# Substitutions in a minibinder for a hemerythrin-like protein

The target is a hemerythrin-like domain-containing protein from Pasteurellaceae.

Target sequence: MQILEPQQFASWNDPIEMLYTCHSKVKRFCHQLSILPGYLEKNGVNQAVLNDVKIILQYFNCAAPLHHDDEEKDFFPALMLKAPEIQSQVEELERQHIDLHENWRLLSEQLEDLIAQESISVDPALIQRFVLGYDKHILIEEPLFELGKQHLTETELKAIGQVMSNRRHP

Starting binder sequence: MSFDIAELIEDFAEYLGISPEQLYFAVKEAIDERGIDSDDDNAVIEVLLEVVDELEEDEEENQ

All structures and outcomes here come from computation, not measurement.

## 1. p.Ser2Gly + p.Val52Ile + p.Glu59Asn

The binder's loop residue Ser2 hydrogen-bonds through its backbone to target Gln32, while its helix 3 residues Val52 and Glu59 rest against target Gln58 and Pro170. Does this mutant have better predicted affinity than the reference (the best design so far, here the starting binder)?

Yes, far better predicted affinity, and it becomes the reference. Gly2 keeps the hydrogen bond, which needs no side chain, Ile52 still meets Gln58, and Asn59 has no steady contact. Binder Phe12 gains target Phe29 and Tyr59, and binder Ile45 gains target Asn51. Closer aromatic packing may help, but no single substitution can be credited.

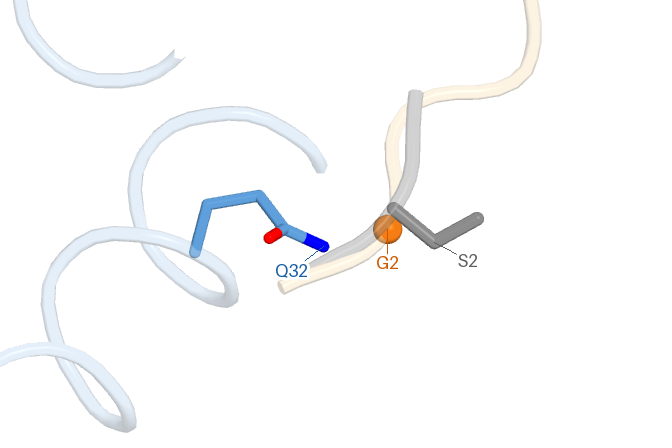
p.Ser2Gly beside target Gln32, with the old side chain gray, the new one orange and target residues blue. The close-ups each come from a single predicted structure, whose polar contacts are dashed; the text counts only contacts that most of the models share.

## 2. p.Asn42Lys + p.Glu56Arg

In the binder's helix 3, Asn42 touches target Ala48 and Glu56 hydrogen-bonds to target Gln58. Is this pair a predicted upgrade for binding?

No, it's a large predicted downgrade, so the reference stays. Lys42 only grazes target Ala48 and Asn51, and Arg56 lies against target Cys62. Binder Asp53 now bonds to Gln58, but binder Ile45 and Glu46 lose their packing on Asn51. The long, positive side chains may unseat the helix.

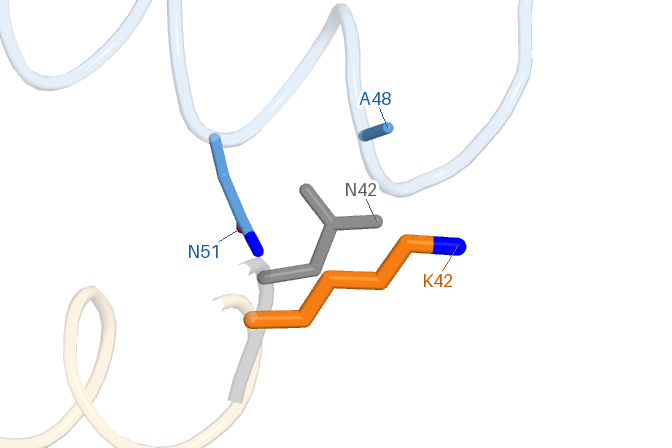
p.Asn42Lys with target Ala48 and Asn51.

## 3. p.Val27Tyr

Binder Val27, in helix 2, sits against target Met1. I'm curious: does tyrosine here leave the target more firmly bound in the model?

No, less firmly in the model, and valine stays. Tyr27 finds no steady target contact, and binder Glu46 stops packing on target Asn51. The ring may be too bulky for valine's place.

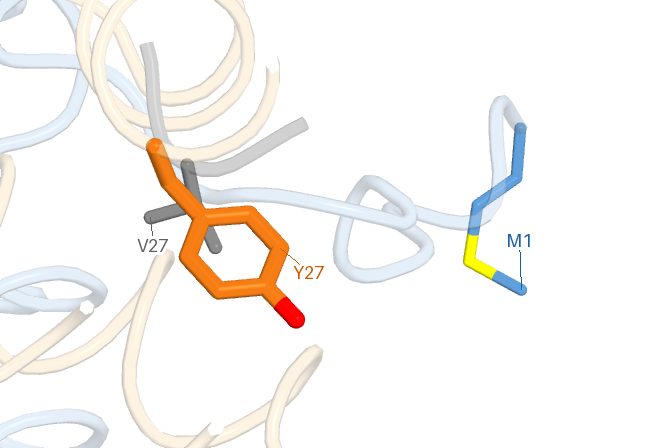
p.Val27Tyr with target Met1.

## 4. p.Tyr15Gln + p.Ser38Ile

Binder Tyr15, in helix 1, covers target Cys62, Ala63 and Leu66, while binder Ser38, in a loop, has no steady target contact. For predicted binding, is this mutant an upgrade or a downgrade?

A predicted downgrade, so neither substitution is kept. Gln15 reaches only Ala63, Ile38 stays off the target, and binder Gly2 gains a backbone hydrogen bond to target Asp52. The contacts do not settle which substitution is responsible.

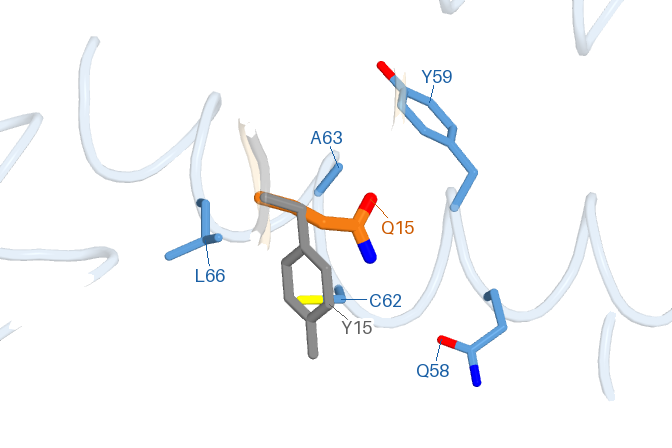
p.Tyr15Gln with target Cys62, Ala63 and Leu66.

## 5. p.Tyr15Pro

Binder Tyr15 again starts out against target Cys62, Ala63 and Leu66. Say I'm deciding whether to order the proline mutant: is it expected to bind better or worse?

Better; predicted binding improves, and this becomes the reference. Pro15 touches Ala63, and binder Gly2 bonds through its backbone to target Asp52. Glutamine showed the same pattern, so contacts don't explain the gain. Proline's rigid ring may favorably shape this end of helix 1.

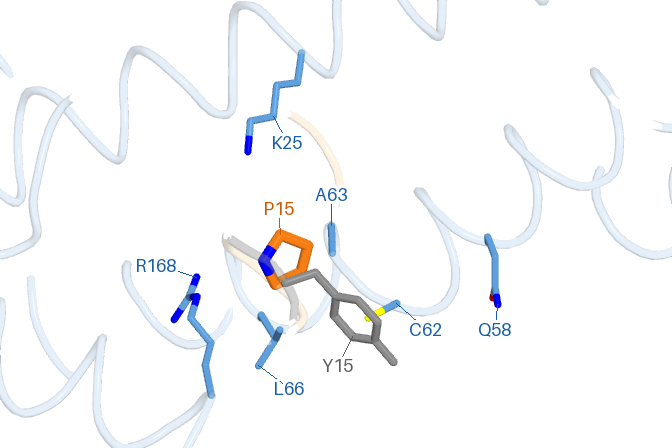
p.Tyr15Pro with target Cys62, Ala63 and Leu66.

## 6. p.Ile45Lys + p.Glu56Gln

In the binder's helix 3, Ile45 contacts target Asn51 and Ile55, and Glu56 hydrogen-bonds to target Gln58. Quick question: does this pair raise predicted binding?

Yes, predicted binding goes up, and both substitutions join the reference. Lys45 still lies against Ile55 and adds a salt bridge to target Asp52, while Gln56 keeps the bond to Gln58. Binder Met1 replaces Gly2 in backbone bonding to Asp52. Lysine plausibly helps by offering both a nonpolar stem and a positive tip, though its effect is not isolated.

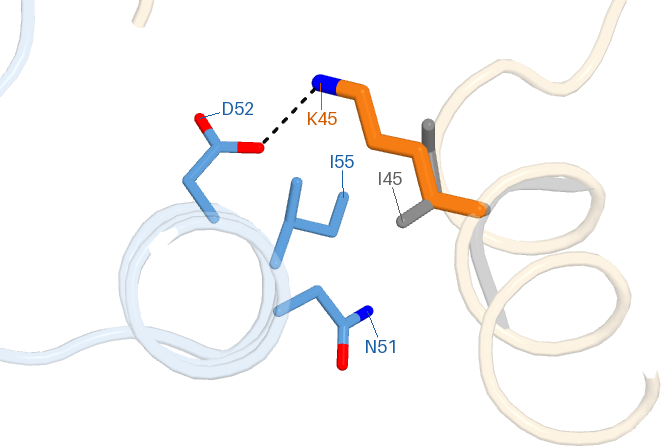
p.Ile45Lys with target Asn51, Asp52 and Ile55.

## 7. p.Ala6Pro + p.Asp53Glu

Binder Ala6, in helix 1, has no steady target contact, and binder Asp53, in helix 3, hydrogen-bonds to target Gln58. Does this pair give better predicted affinity?

No, about equal predicted affinity, so the reference stands. Pro6 stays off the target and the longer Glu53 only brushes Gln58, suggesting that this hydrogen bond is dispensable.

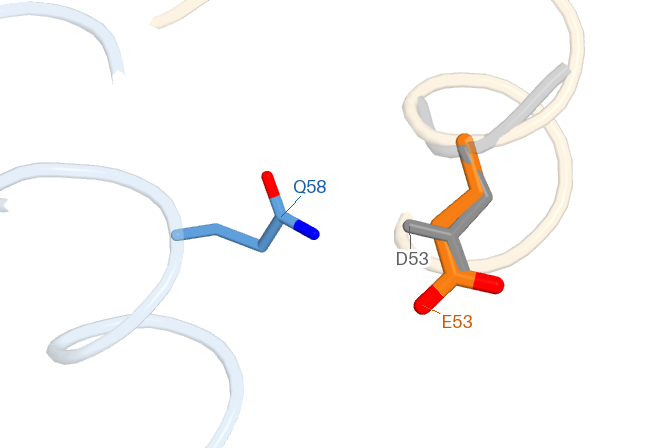
p.Asp53Glu with target Gln58.

## 8. p.Glu7Asp

Binder Glu7, in helix 1, lies against target Arg28 and forms a salt bridge with it. Is aspartate a predicted upgrade?

No, it's a sideways move in the model and is not kept. The shorter Asp7 touches Arg28 without the bridge, and binder Met1 loses its backbone bond to target Asp52. Binder Asp11 also pairs with Arg28, which may cushion the loss.

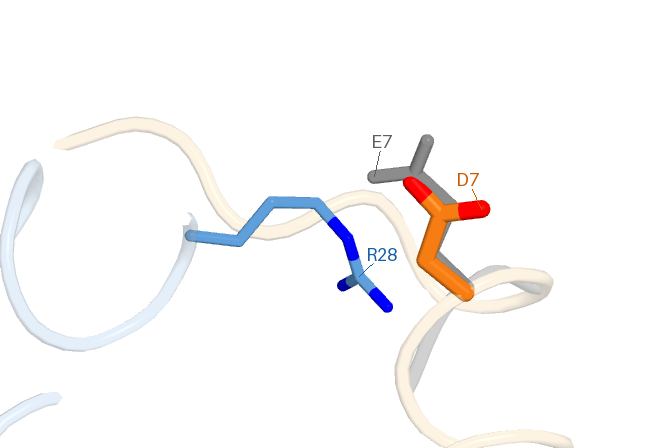
p.Glu7Asp with target Arg28.

## 9. p.Glu7Asp + p.Lys28Ala + p.Ala43Lys

Binder Glu7 pairs with target Arg28, while binder Lys28 (helix 2) and Ala43 (helix 3) have no steady target contact. Would this mutant be expected to hold the target more firmly?

No, about as firmly in the model, and the reference is unchanged. Asp7 hardly reaches Arg28, Ala28 and Lys43 stay off the target, and binder Met1 again loses its backbone bond. The bridge from position 7 again looks optional.

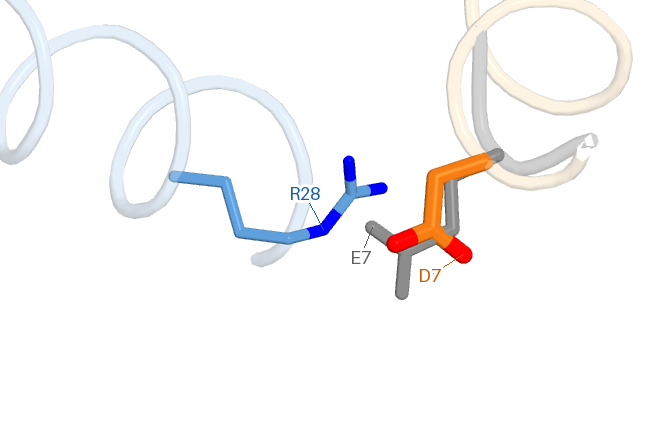
p.Glu7Asp with target Arg28.

## 10. p.Ile5Val + p.Gly17Val + p.Gln63Ser

Binder Ile5, in helix 1, has no steady target contact. In the binder's loops, Gly17 skims target Arg168 and His169, and Gln63 skims target Pro170. Is this mutant a predicted upgrade or downgrade?

A large predicted downgrade, and it is dropped. Val5 grazes target Met1, Val17 presses on Arg168 and His169, Ser63 makes no steady contact, and binder Ile52 settles against target Gln58. Added contacts don't explain the fall. The loop may need a backbone shape that glycine allows and branched valine resists, but that substitution is not tested alone.

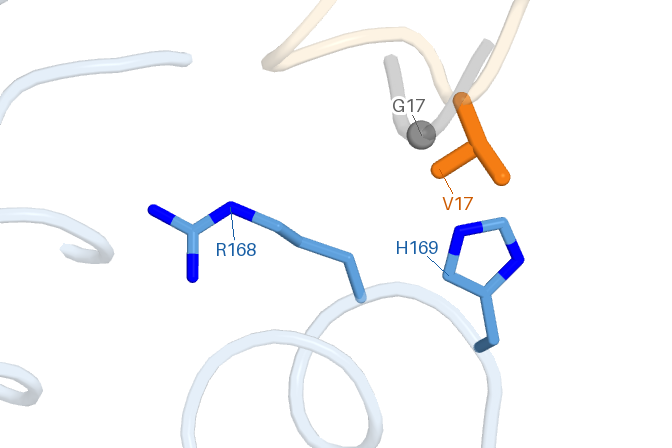
p.Gly17Val with target Arg168 and His169.

## 11. p.Glu10Asp + p.Gln22Glu

Binder Glu10, in helix 1, just reaches target Lys25, and binder Gln22, in helix 2, has no steady target contact. If I order this mutant, should I expect better or worse binding?

Neither, predicted binding is about the same, so the reference stays. Asp10 makes a backbone hydrogen bond to Lys25, and Glu22 remains off the target. Both are modest changes at apparently peripheral sites.

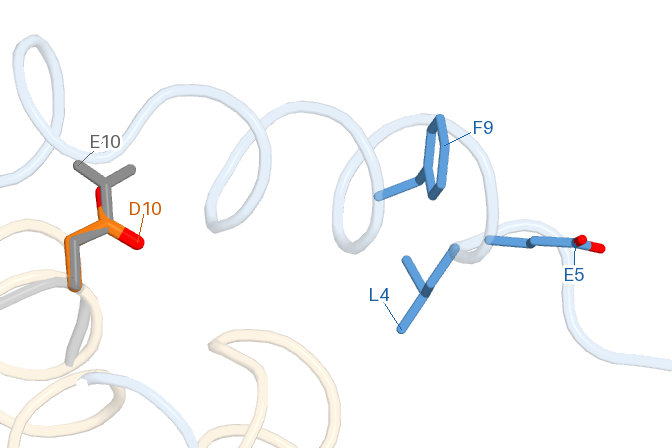
p.Glu10Asp with target Leu4, Glu5 and Phe9.

## 12. p.Ile31Met

Binder Ile31, in helix 2, has no steady target contact in the reference. Does methionine improve predicted binding?

No, predicted binding stays about the same, and isoleucine remains. Met31 makes no steady contact either, so one hydrophobic side chain seems to serve as well as the other.

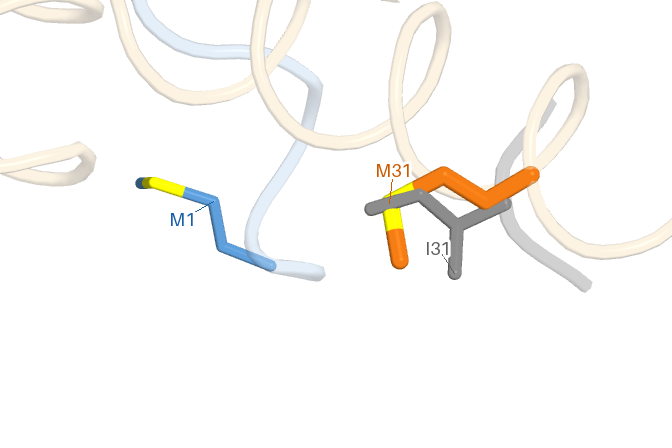
p.Ile31Met with target Met1.

## 13. p.Ser19Thr

Binder Ser19 sits in a loop, clear of the target. Does threonine give better predicted affinity?

No, about equal predicted affinity, and it is not adopted. Thr19 keeps a hydroxyl, and its extra methyl group finds no target residue to touch.

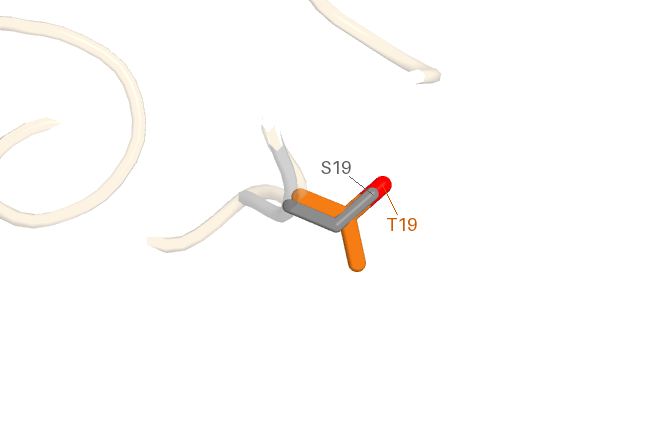
p.Ser19Thr, with no target residue close enough to draw.

## 14. p.Ile31Ala + p.Lys45Glu + p.Glu46Asn

Binder Ile31 is off the interface. Binder Lys45 pairs with target Asp52 and rests on target Ile55, while binder Glu46 touches and hydrogen-bonds to target Asn51. Is this mutant an upgrade for predicted binding?

No, it's a predicted downgrade, and the reference holds. Ala31 stays off the target, Glu45 keeps Ile55 but puts a negative charge beside Asp52, and Asn46 scarcely reaches Asn51. Binder Met1 also loses its backbone bond to Asp52. Repulsion and the lost Asn51 bond are both plausible causes.

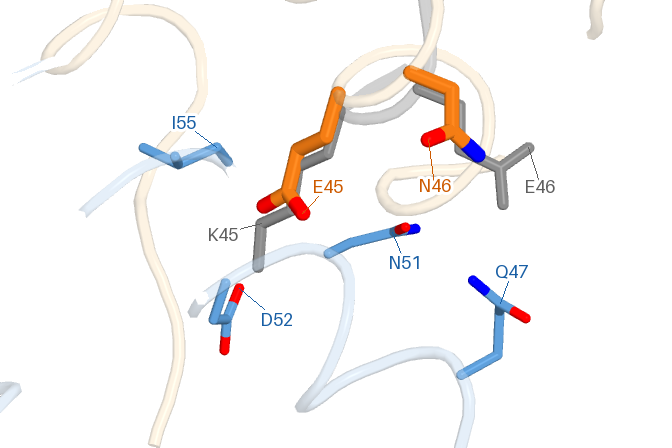
p.Lys45Glu + p.Glu46Asn with target Asn51, Asp52 and Ile55.

## 15. p.Arg34Gln

Binder Arg34, in helix 2, has no steady target contact. I wonder, is the target predicted to be bound more firmly with glutamine here?

No, just as firmly in the model, so arginine stays. Gln34 also lies away from the target, where the lost charge probably matters little.

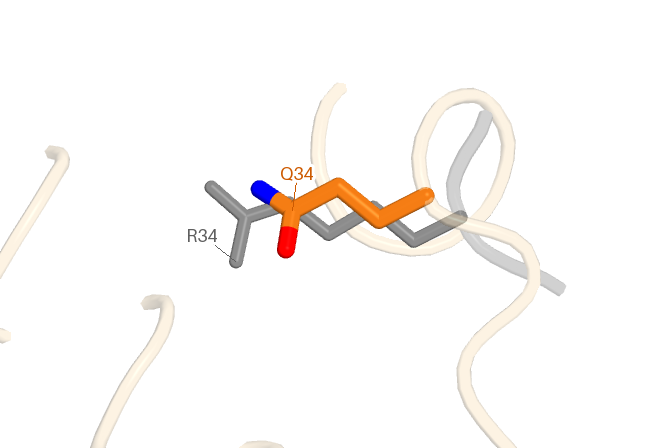
p.Arg34Gln, with no target residue close enough to draw.

## 16. p.Glu10Asp + p.Glu14Asn

In the binder's helix 1, Glu10 grazes target Lys25, while Glu14 lies against target Trp12 and Met18 and forms salt bridges with target Lys25 and Arg168. Is this pair an upgrade or a downgrade in predicted binding?

A predicted downgrade, and neither is kept. Asp10 touches target Phe9 and pairs with Lys25. Asn14 gives up the salt bridges for hydrogen bonds to target Ala10's backbone and, through its own backbone, to Trp12. Binder Leu16 takes over target Cys62 and Ala63 as binder Pro15 shifts toward Arg168, and binder Met1 and Asp11 lose backbone bonds. Since mutant 11 tolerates Asp10, losing Glu14 is the likelier cause.

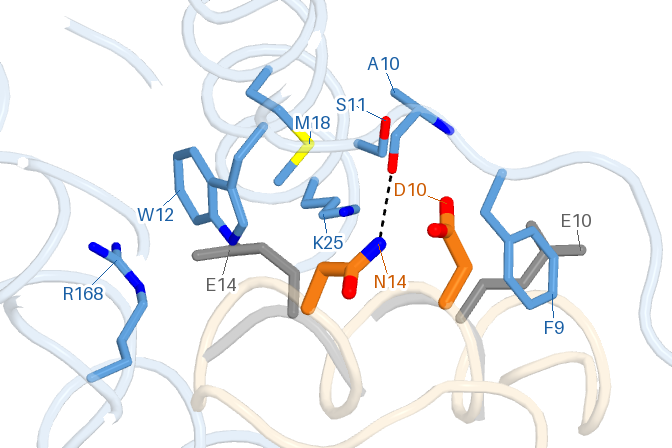
p.Glu10Asp + p.Glu14Asn with target Phe9, Trp12, Met18, Lys25 and Arg168.

## 17. p.Phe3Arg + p.Phe12Ala + p.Lys28Ile

The binder's loop residue Phe3 nestles among target Phe29, Gln32, Asp52, Ile55 and Ile56. Binder Phe12, in helix 1, contacts target Phe29, Ile55, Gln58 and Tyr59, while binder Lys28 is off the interface. Before I order it, is this mutant predicted to bind better or worse?

Worse; predicted binding drops sharply, and the reference stays. Arg3 touches Phe29 and hydrogen-bonds to Gln32, but leaves the isoleucines and brings its positive charge against target Arg28. Ala12 and Ile28 have no steady contact, and binder Met1, Gly2 and Asp53 lose interactions. Removing both rings probably strips the interface of its hydrophobic center.

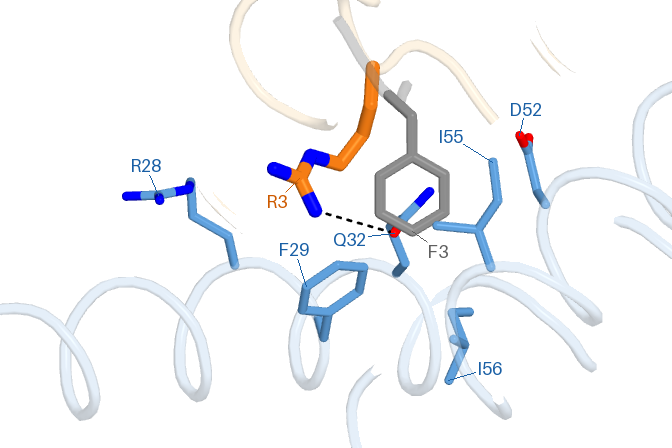
p.Phe3Arg with target Arg28, Phe29, Gln32 and Ile55.

## What the target wants from a binder

The best design is mutant 6, carrying p.Ser2Gly + p.Tyr15Pro + p.Ile45Lys + p.Val52Ile + p.Glu56Gln + p.Glu59Asn. It is predicted to bind far better than the starting binder, with a confidently modelled interface.

Final binder sequence: MGFDIAELIEDFAEPLGISPEQLYFAVKEAIDERGIDSDDDNAVKEVLLEVIDELQEDNEENQ

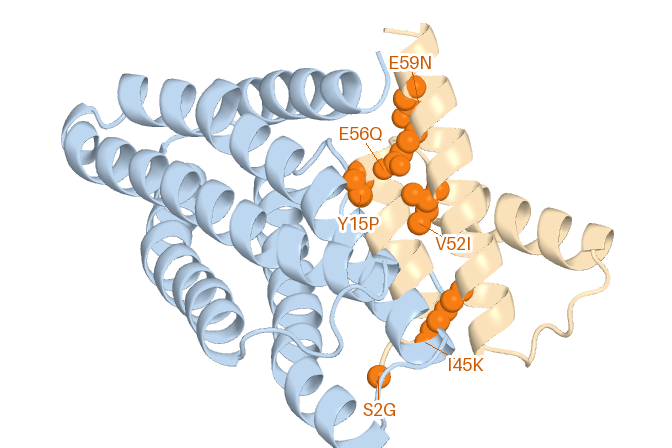
The final complex, with the target pale blue, the binder pale orange and side chains that differ from the start as orange spheres.

The predictions favor hydrophobic cover for the target surface around Phe29 and Ile55. Binder Phe3 and Phe12 provide it, supported by Leu8 and Leu49, while binder Met1 lies against target Ile35, Leu36 and Tyr39.

Around that center, they favor complementary charge: binder Glu14 for target Lys25 and Arg168, binder Asp11 for target Arg28, and binder Lys45 for target Asp52. Binder Glu46 and Gln56 supply hydrogen bonds to target Asn51 and Gln58. At binder position 15, compact proline is preferred to tyrosine, whereas positions 7, 19, 31, 34 and 53 tolerate modest changes.

The predictions disfavor tyrosine at binder position 27. With less certainty, because the substitutions come in groups, they also argue against removing the phenylalanines, neutralizing Glu14, putting valine at 17, lengthening 42 and 56 into positive side chains, or placing like charges beside target Arg28 and Asp52.